Student: The target is a DUF469 domain-containing protein from Pseudomonadota: MAKNRSRRLRKKMHIDEFQELGFSVAWRFPEGTSEEQVDKTVDDFINDVIEPNKLAFDGSGYLAWEGLICMQEIGKCTEEHQAIVRKWLEEHKLEEVRTSELFDVWWD

The starting design is an antibody Fv: VH: QVQLVQSGAEVKKPGASVKVSCKASGYKLFRYYIHWVRQAPGQGLEWMGYINPGLEIIKYNEKFKGKATMTSDTSASTAYMELSSLRSDDTAVYYCARNKSPTHPLDYWGQGTTVTVSS VL: DIVMTQSPSTLSASVGDRVTITCKASQSVYSVLAWYQQKPGKAPKLLISDASTLQSGVPSRFSGSGSGTEFTLTISSLQPDDFATYFCQQYLEEPTTFGQGTKLEIK

Structure prediction before any mutation:
Amino acid sequence: MAKNRSRRLRKKMHIDEFQELGFSVAWRFPEGTSEEQVDKTVDDFINDVIEPNKLAFDGSGYLAWEGLICMQEIGKCTEEHQAIVRKWLEEHKLEEVRTSELFDVWWD
Amino acid sequence: QVQLVQSGAEVKKPGASVKVSCKASGYKLFRYYIHWVRQAPGQGLEWMGYINPGLEIIKYNEKFKGKATMTSDTSASTAYMELSSLRSDDTAVYYCARNKSPTHPLDYWGQGTTVTVSS
Amino acid sequence: DIVMTQSPSTLSASVGDRVTITCKASQSVYSVLAWYQQKPGKAPKLLISDASTLQSGVPSRFSGSGSGTEFTLTISSLQPDDFATYFCQQYLEEPTTFGQGTKLEIK
């Protein structure tokens, strides 16, 4: 079901001399959200937020979701990326929306 | 190598409180959920809640709201659980354990902290 | 809450035996189920995730199967190191819940 429907984009390790900043995200679908609605919302998130901002998302869940966001290419996520992600999730009525501080994904 | 090292055994009288620590090494604490699980003598495992410091999430099993308080100190790479108003039926081994997200099982566990409450 | 019920509560077996432990959920958990091994005085150790995925470093004699409400843990040829208590856990819903345990004893 939701566990079997992970949305994943692989990101290659970068050259050691570059810092690559990313962040974690978590949210929760309201109780009673169907699998089809979860699927559509996550696909919309990818199409509306992740791809247009040249981000990568590796997350999974059923009703409670958690994932990692980083750049598709060499680079650093920014506070604007965090804000765009939070705004979209909140506008789509997702609950318990959280983003972490930016951190170096290479060292995690 | 990932390790979760818990504070030592405690013997308490009813009505007291106890704070158990869980120090993480080999990974960054703020990236993961730390769960607390108890095991009363001769009994199974019971989930108490979790904390994710990086996402600033704390969730309690309803059964333990008001009994348990979970905190963390990311700079010390340590999670804490405090039990208040101890009773004899709080006697148990308390484990911390981690997972990456709600969709993952608990992959690393602390060694456990025995809390004995006796009059 | 989803109730996880294991059977048997205690199982006596000999080295070399094939053993099967069952875990039943009160409602479907799909494949969102783990198995843990716990030896006396020690923390649980994760053996299997997602009903059937063997954790790295776990001997291949361990296997898991099932989906929905009924799950099994199988040890194909019991070794002395396998005498322990085994727990299943559903992690589909909060609160995540564990079975009451199955104690595997030497006959």

How does it sit?

Tutor: Every structure and binding outcome here is computed rather than measured. Numbering is sequential along each chain, and binder residues carry VH or VL.

VH Leu55, in CDR-H2, nestles against target residues 24–26 and 98–100. In CDR-H1, VH Lys28, VH Phe30 and VH Arg31 cover the target's Phe103, Trp107 and Asp108. CDR-H3 meets the stretch from Ser60 to Glu66, while VL Tyr30 and VL Leu92 touch Tyr62.

Student: True or false: VH Lys28Arg + VL Tyr30Arg weakens predicted binding.

Tutor: False, it becomes much stronger, making this the current lead. VH Arg28 keeps lysine's contact with Trp107, adding a salt bridge to Asp108 and a hydrogen bond to the Asp104 backbone. Arginine's flat, charged tip suits such combined packing and bonding. VL position 30 trades Tyr62 for Met1, and the two contributions cannot be separated.

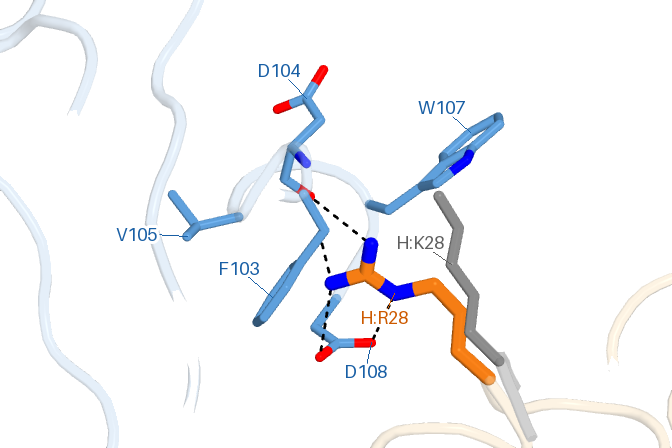
VH Lys28Arg near Asp104, Trp107 and Asp108, with the old side chain gray, the new one orange and target residues blue. Throughout, dashed lines are the polar contacts of just the one model drawn; the description keeps to bonds found in a majority of the models.

Student: Does VH Arg31Lys give the target a stronger partner than the current lead?

Tutor: No, a much weaker one is predicted. Both residues touch Phe103 and pair with Asp108, so the contacts leave the drop unexplained.

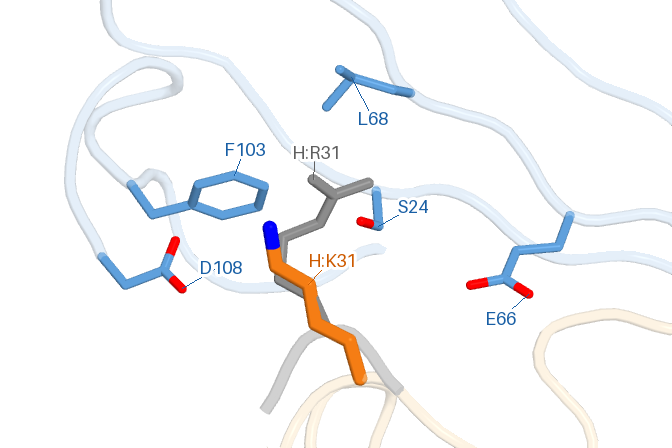
VH Arg31Lys beside the target's Ser24, Phe103 and Asp108.

Student: Is binding tighter, looser or the same with VH Gly54Ala + VH Leu55Asp?

Tutor: Far looser, as modelled. The glycine only grazes the target, but the leucine rests on Ser24, Val25, Ala26, Arg98 and Thr99. The variant cannot be placed reliably. Burying a charge in leucine's place is probably costly, though alanine may also contribute.

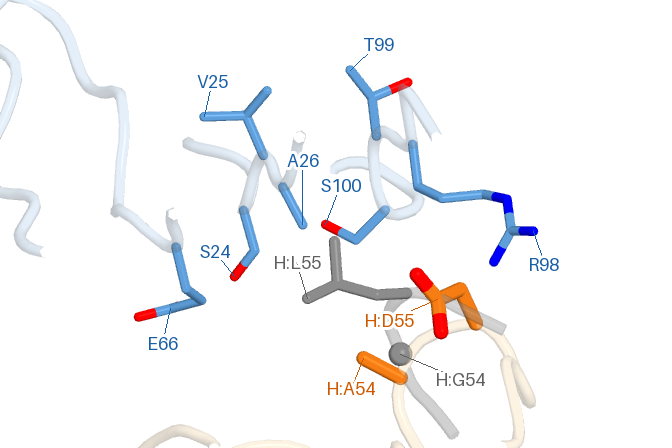
VH Gly54Ala + VH Leu55Asp overlaid on the earlier pose, near target Val25 and Arg98.

Student: Verdict on VH Leu55Asp + VH Ser101Tyr?

Tutor: Strongly detrimental in the prediction. The same leucine goes, along with a serine that touches Glu66, and again no dependable pose emerges. Aspartate is the common suspect, but neither step isolates it.

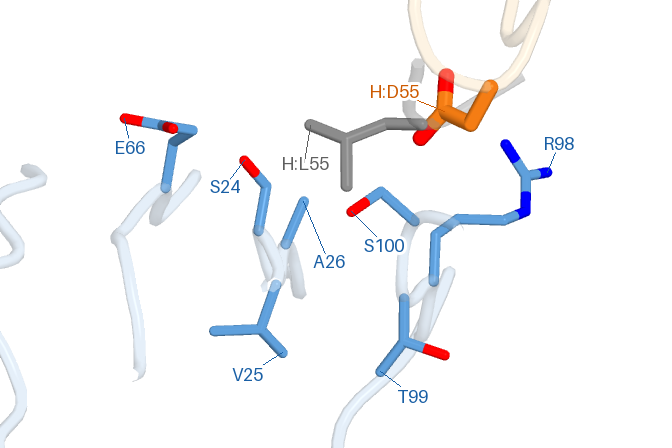
VH Leu55Asp overlaid on the earlier pose, near target Ala26 and Thr99.

Student: True or false: VH Lys100Thr + VL Leu92Tyr makes a weaker binder.

Tutor: True, predicted binding weakens. VH position 100 still only brushes Glu66, VL position 92 still meets Tyr62, and VH Tyr33 even gains a hydrogen bond to Glu66. The contacts offer no clear cause.

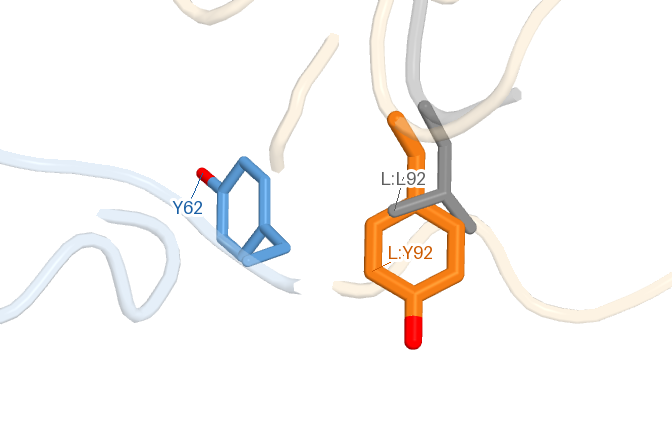
VL Leu92Tyr beside the target's Tyr62.

Student: Could VH Arg31Gly + VH Thr103Ala give the target a stronger partner?

Tutor: No, a far weaker one is expected. Glycine gives up the Phe103 packing and Asp108 salt bridge, making a backbone hydrogen bond to Ser24 instead. Alanine loses threonine's hydrogen bond to Ser60 and its packing along residues 60–62. The pose also changes, perhaps because two supports go together.

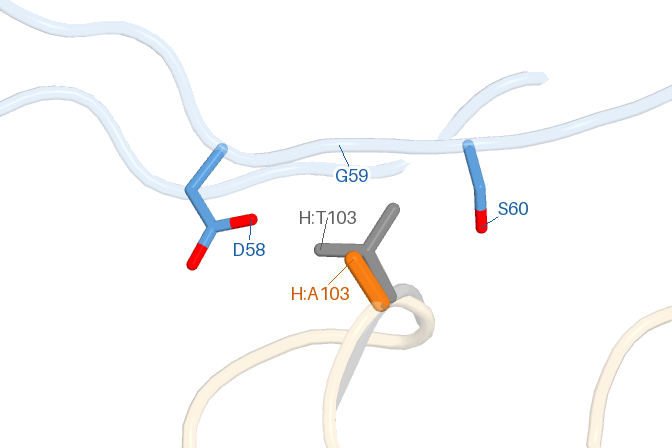
VH Thr103Ala near target Asp58, Gly59 and Ser60, with the old binder overlaid on the new pose.

Student: Tighter, looser or the same for VH Arg28Lys + VH Phe30Val?

Tutor: Much looser, by prediction. Lysine keeps Trp107 but drops the bonds to Asp104 and Asp108, and the smaller valine no longer reaches Phe103. VH Thr103 also loses its hold on Ser60 and Gly61.

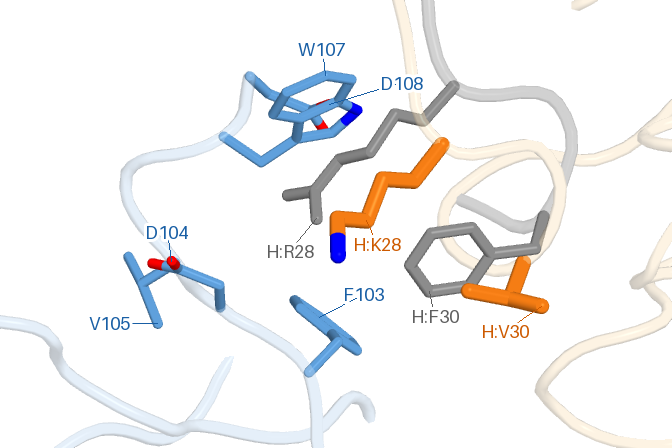
VH Arg28Lys + VH Phe30Val near target Phe103, Trp107 and Asp108.

Student: Verdict on VH Thr103Val + VL Glu93Leu?

Tutor: Beneficial in the prediction, and both mutations join the current lead. Valine lacks threonine's hydrogen bond to Ser60 but lies against Lys3, Ser60 and Gly61. Leucine reaches Tyr62, where glutamate has no lasting contact, and VH Tyr50 gains a hydrogen bond to target Arg28. Nonpolar packing plausibly suits this patch, although VL Val32 leaves Tyr62.

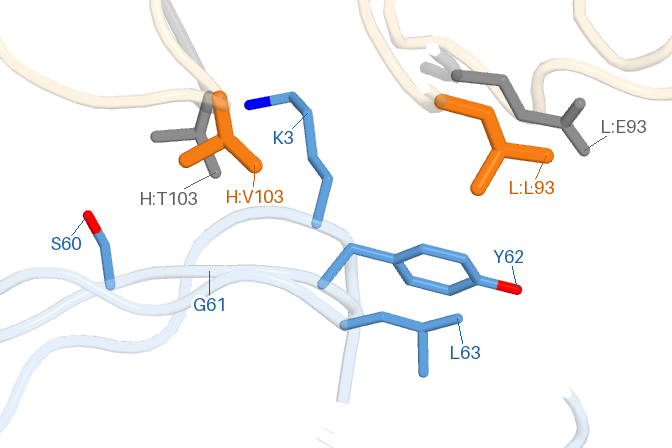
VH Thr103Val + VL Glu93Leu near target Lys3, Ser60, Gly61 and Tyr62.

Student: True or false: VL Arg30Phe + VL Leu93Phe weakens binding.

Tutor: True, and the predicted loss is large. In the current lead, VL Arg30 forms a salt bridge with Glu35, and both original residues touch Tyr62. Neither phenylalanine finds a stable contact, so hydrophobicity alone seems insufficient.

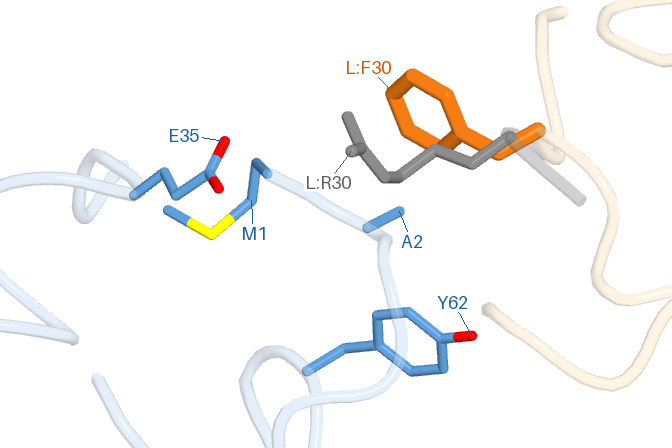
VL Arg30Phe near the target's Glu35 and Tyr62.

Student: Does the target get a stronger partner with VH Gly54Thr + VL Arg30Ala?

Tutor: No, a much weaker one is computed, with no trustworthy pose. Alanine cannot pair with Glu35, and threonine might strain the loop where glycine skims Thr99 and Ser100. Either could be responsible.

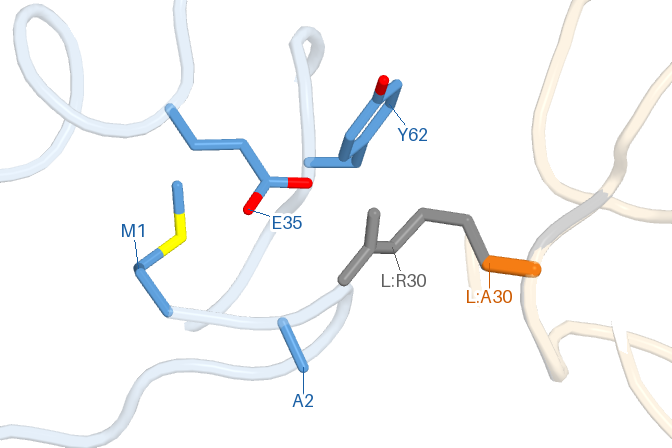
VL Arg30Ala overlaid on the earlier pose, near target Glu35 and Tyr62.

Student: Give a verdict on VH Tyr33Ser: tighter, looser or the same?

Tutor: Tighter, as modelled, so it enters the current lead. The tyrosine by now only grazes Ala26 and Glu66, and serine hardly reaches Glu66. However, VH Asn52 gains a hydrogen bond to Glu66, while VH Leu55 adds packing there and a backbone hydrogen bond to Arg98. Removing the ring may let CDR-H2 settle closer.

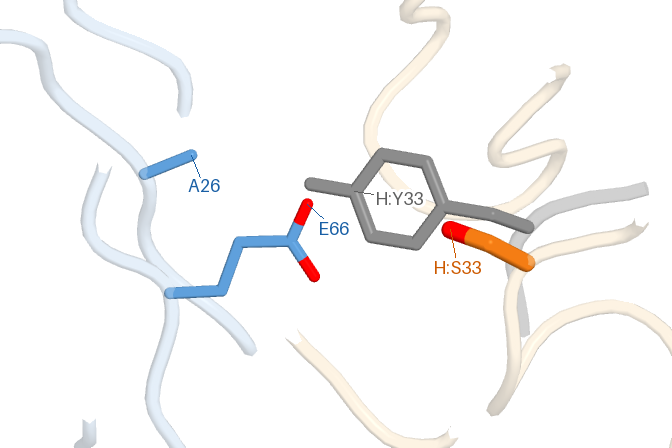
VH Tyr33Ser beside the target's Ala26 and Glu66.

Student: Verdict on VH Arg31Met?

Tutor: Predicted to be strongly detrimental. Methionine retains the Phe103 contact but loses the Ser24 hydrogen bond and Asp108 salt bridge, and VH Arg28 loses its own bridge to Asp108. Since lysine also fares badly, this site appears to need arginine's shape and hydrogen bonding as well as its charge.

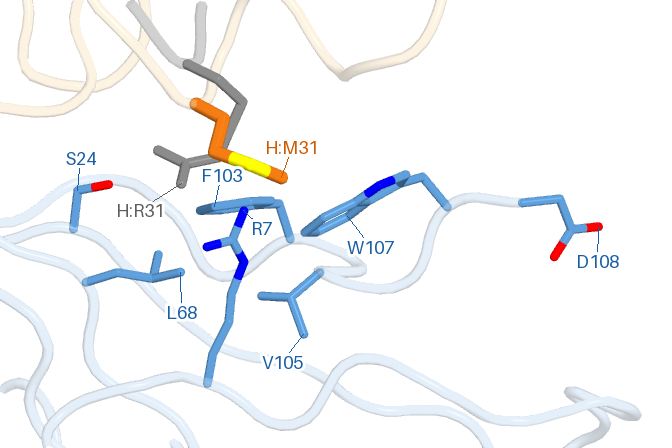
VH Arg31Met among target Ser24, Phe103 and Asp108.

Student: True or false: VH His104Tyr + VL Glu94Asp gives weaker binding.

Tutor: True, it is predicted to weaken. Tyrosine presses on Ser60, which histidine merely brushes, and aspartate preserves the salt bridge to target Arg28. VH Tyr50 loses its hydrogen bond to that arginine, which may account for the decline.

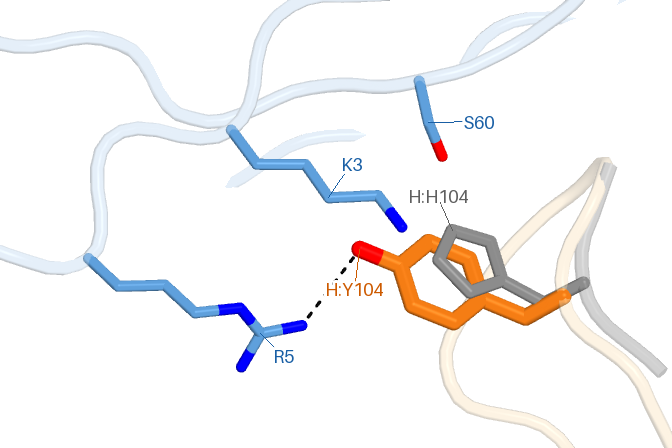
VH His104Tyr near target Lys3, Arg5 and Ser60.

Student: Would VH Ile57Met make a stronger partner than the current lead?

Tutor: No, a roughly equivalent one is predicted, so isoleucine stays. Both lie against Arg98, and methionine's extra contact with Ala26 brings no evident gain.

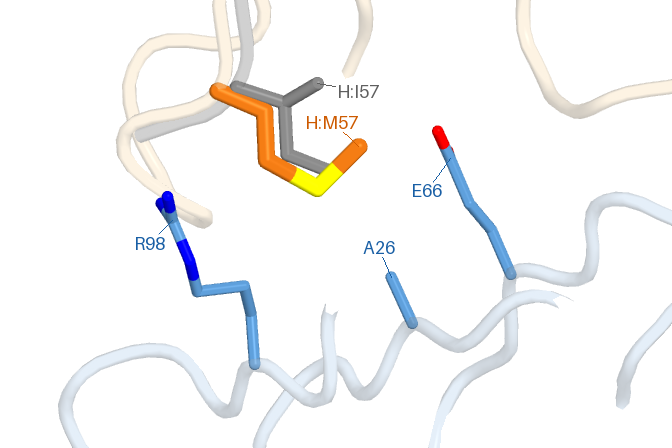
VH Ile57Met beside the target's Ala26 and Arg98.

Student: Tighter, looser or the same with VH Arg28Ile?

Tutor: Looser, by prediction. Isoleucine scarcely reaches Asp104, losing the hydrogen bond there, the Trp107 packing and the Asp108 salt bridge. This lone mutation suggests that arginine's reach and polar tip matter in their own right.

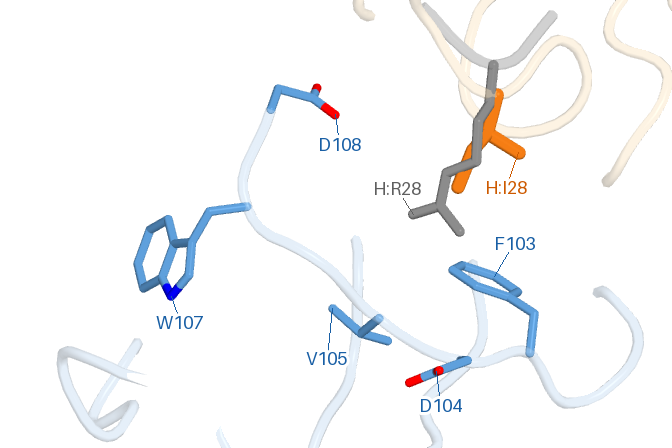
VH Arg28Ile near target Asp104, Trp107 and Asp108.

Student: Verdict on VH Arg28Met + VH Leu55Phe?

Tutor: Strongly detrimental, as computed. Methionine touches Asp108 but loses arginine's polar bonds and Trp107 contact. Phenylalanine keeps much of leucine's footprint but leaves Thr99 and Ser100, and CDR-H3 loses hydrogen bonds to Ser60. The ring may fit poorly, though its effect is not isolated.

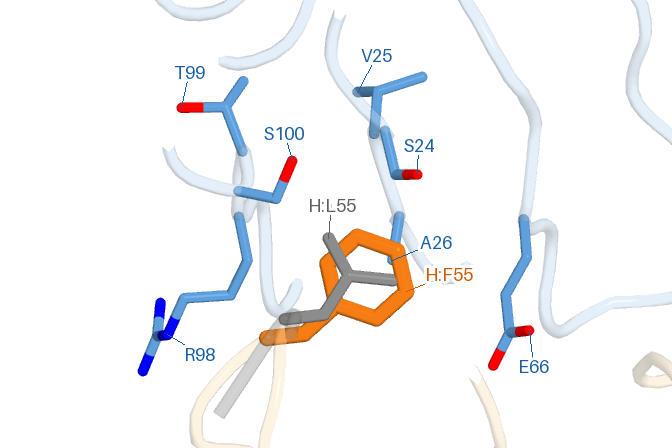
VH Leu55Phe among target Val25, Arg98, Thr99 and Ser100.

Student: Which design comes out best?

Tutor: The one with VH Lys28Arg + VH Tyr33Ser + VH Thr103Val + VL Tyr30Arg + VL Glu93Leu. Its interface is confidently modelled, and it is predicted to bind far better than the start: VH: QVQLVQSGAEVKKPGASVKVSCKASGYRLFRYSIHWVRQAPGQGLEWMGYINPGLEIIKYNEKFKGKATMTSDTSASTAYMELSSLRSDDTAVYYCARNKSPVHPLDYWGQGTTVTVSS VL: DIVMTQSPSTLSASVGDRVTITCKASQSVRSVLAWYQQKPGKAPKLLISDASTLQSGVPSRFSGSGSGTEFTLTISSLQPDDFATYFCQQYLLEPTTFGQGTKLEIK

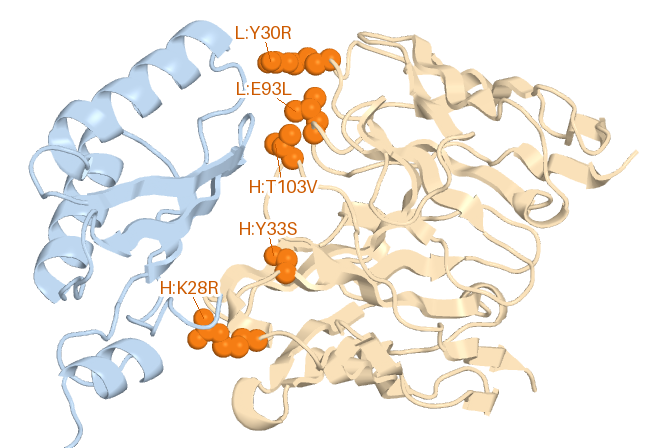
The whole final complex, with the target pale blue, the binder pale orange and side chains that differ from the start as orange spheres.

Student: What does this target want from a binder?

Tutor: The predictions favor arginines at VH 28 and 31, facing the aromatic and acidic patch of Phe103, Trp107 and Asp108. Single mutations support both, as well as a small serine over tyrosine at VH 33. VH 57 accepts isoleucine or methionine.

Paired mutations suggest, less firmly, phenylalanine at VH 30, glycine at VH 54 and a broadly packed leucine at VH 55. Around target Tyr62, they favor modest aliphatic side chains: VH Val103, VL Leu92 and VL Leu93. Salt bridges from VL Arg30 to Glu35, VH Lys59 to Glu96 and VL Glu94 to target Arg28 round out the modelled interface.

The predictions argue against replacing the interface arginines, putting aspartate at VH 55, or swapping the packed leucines for aromatic rings.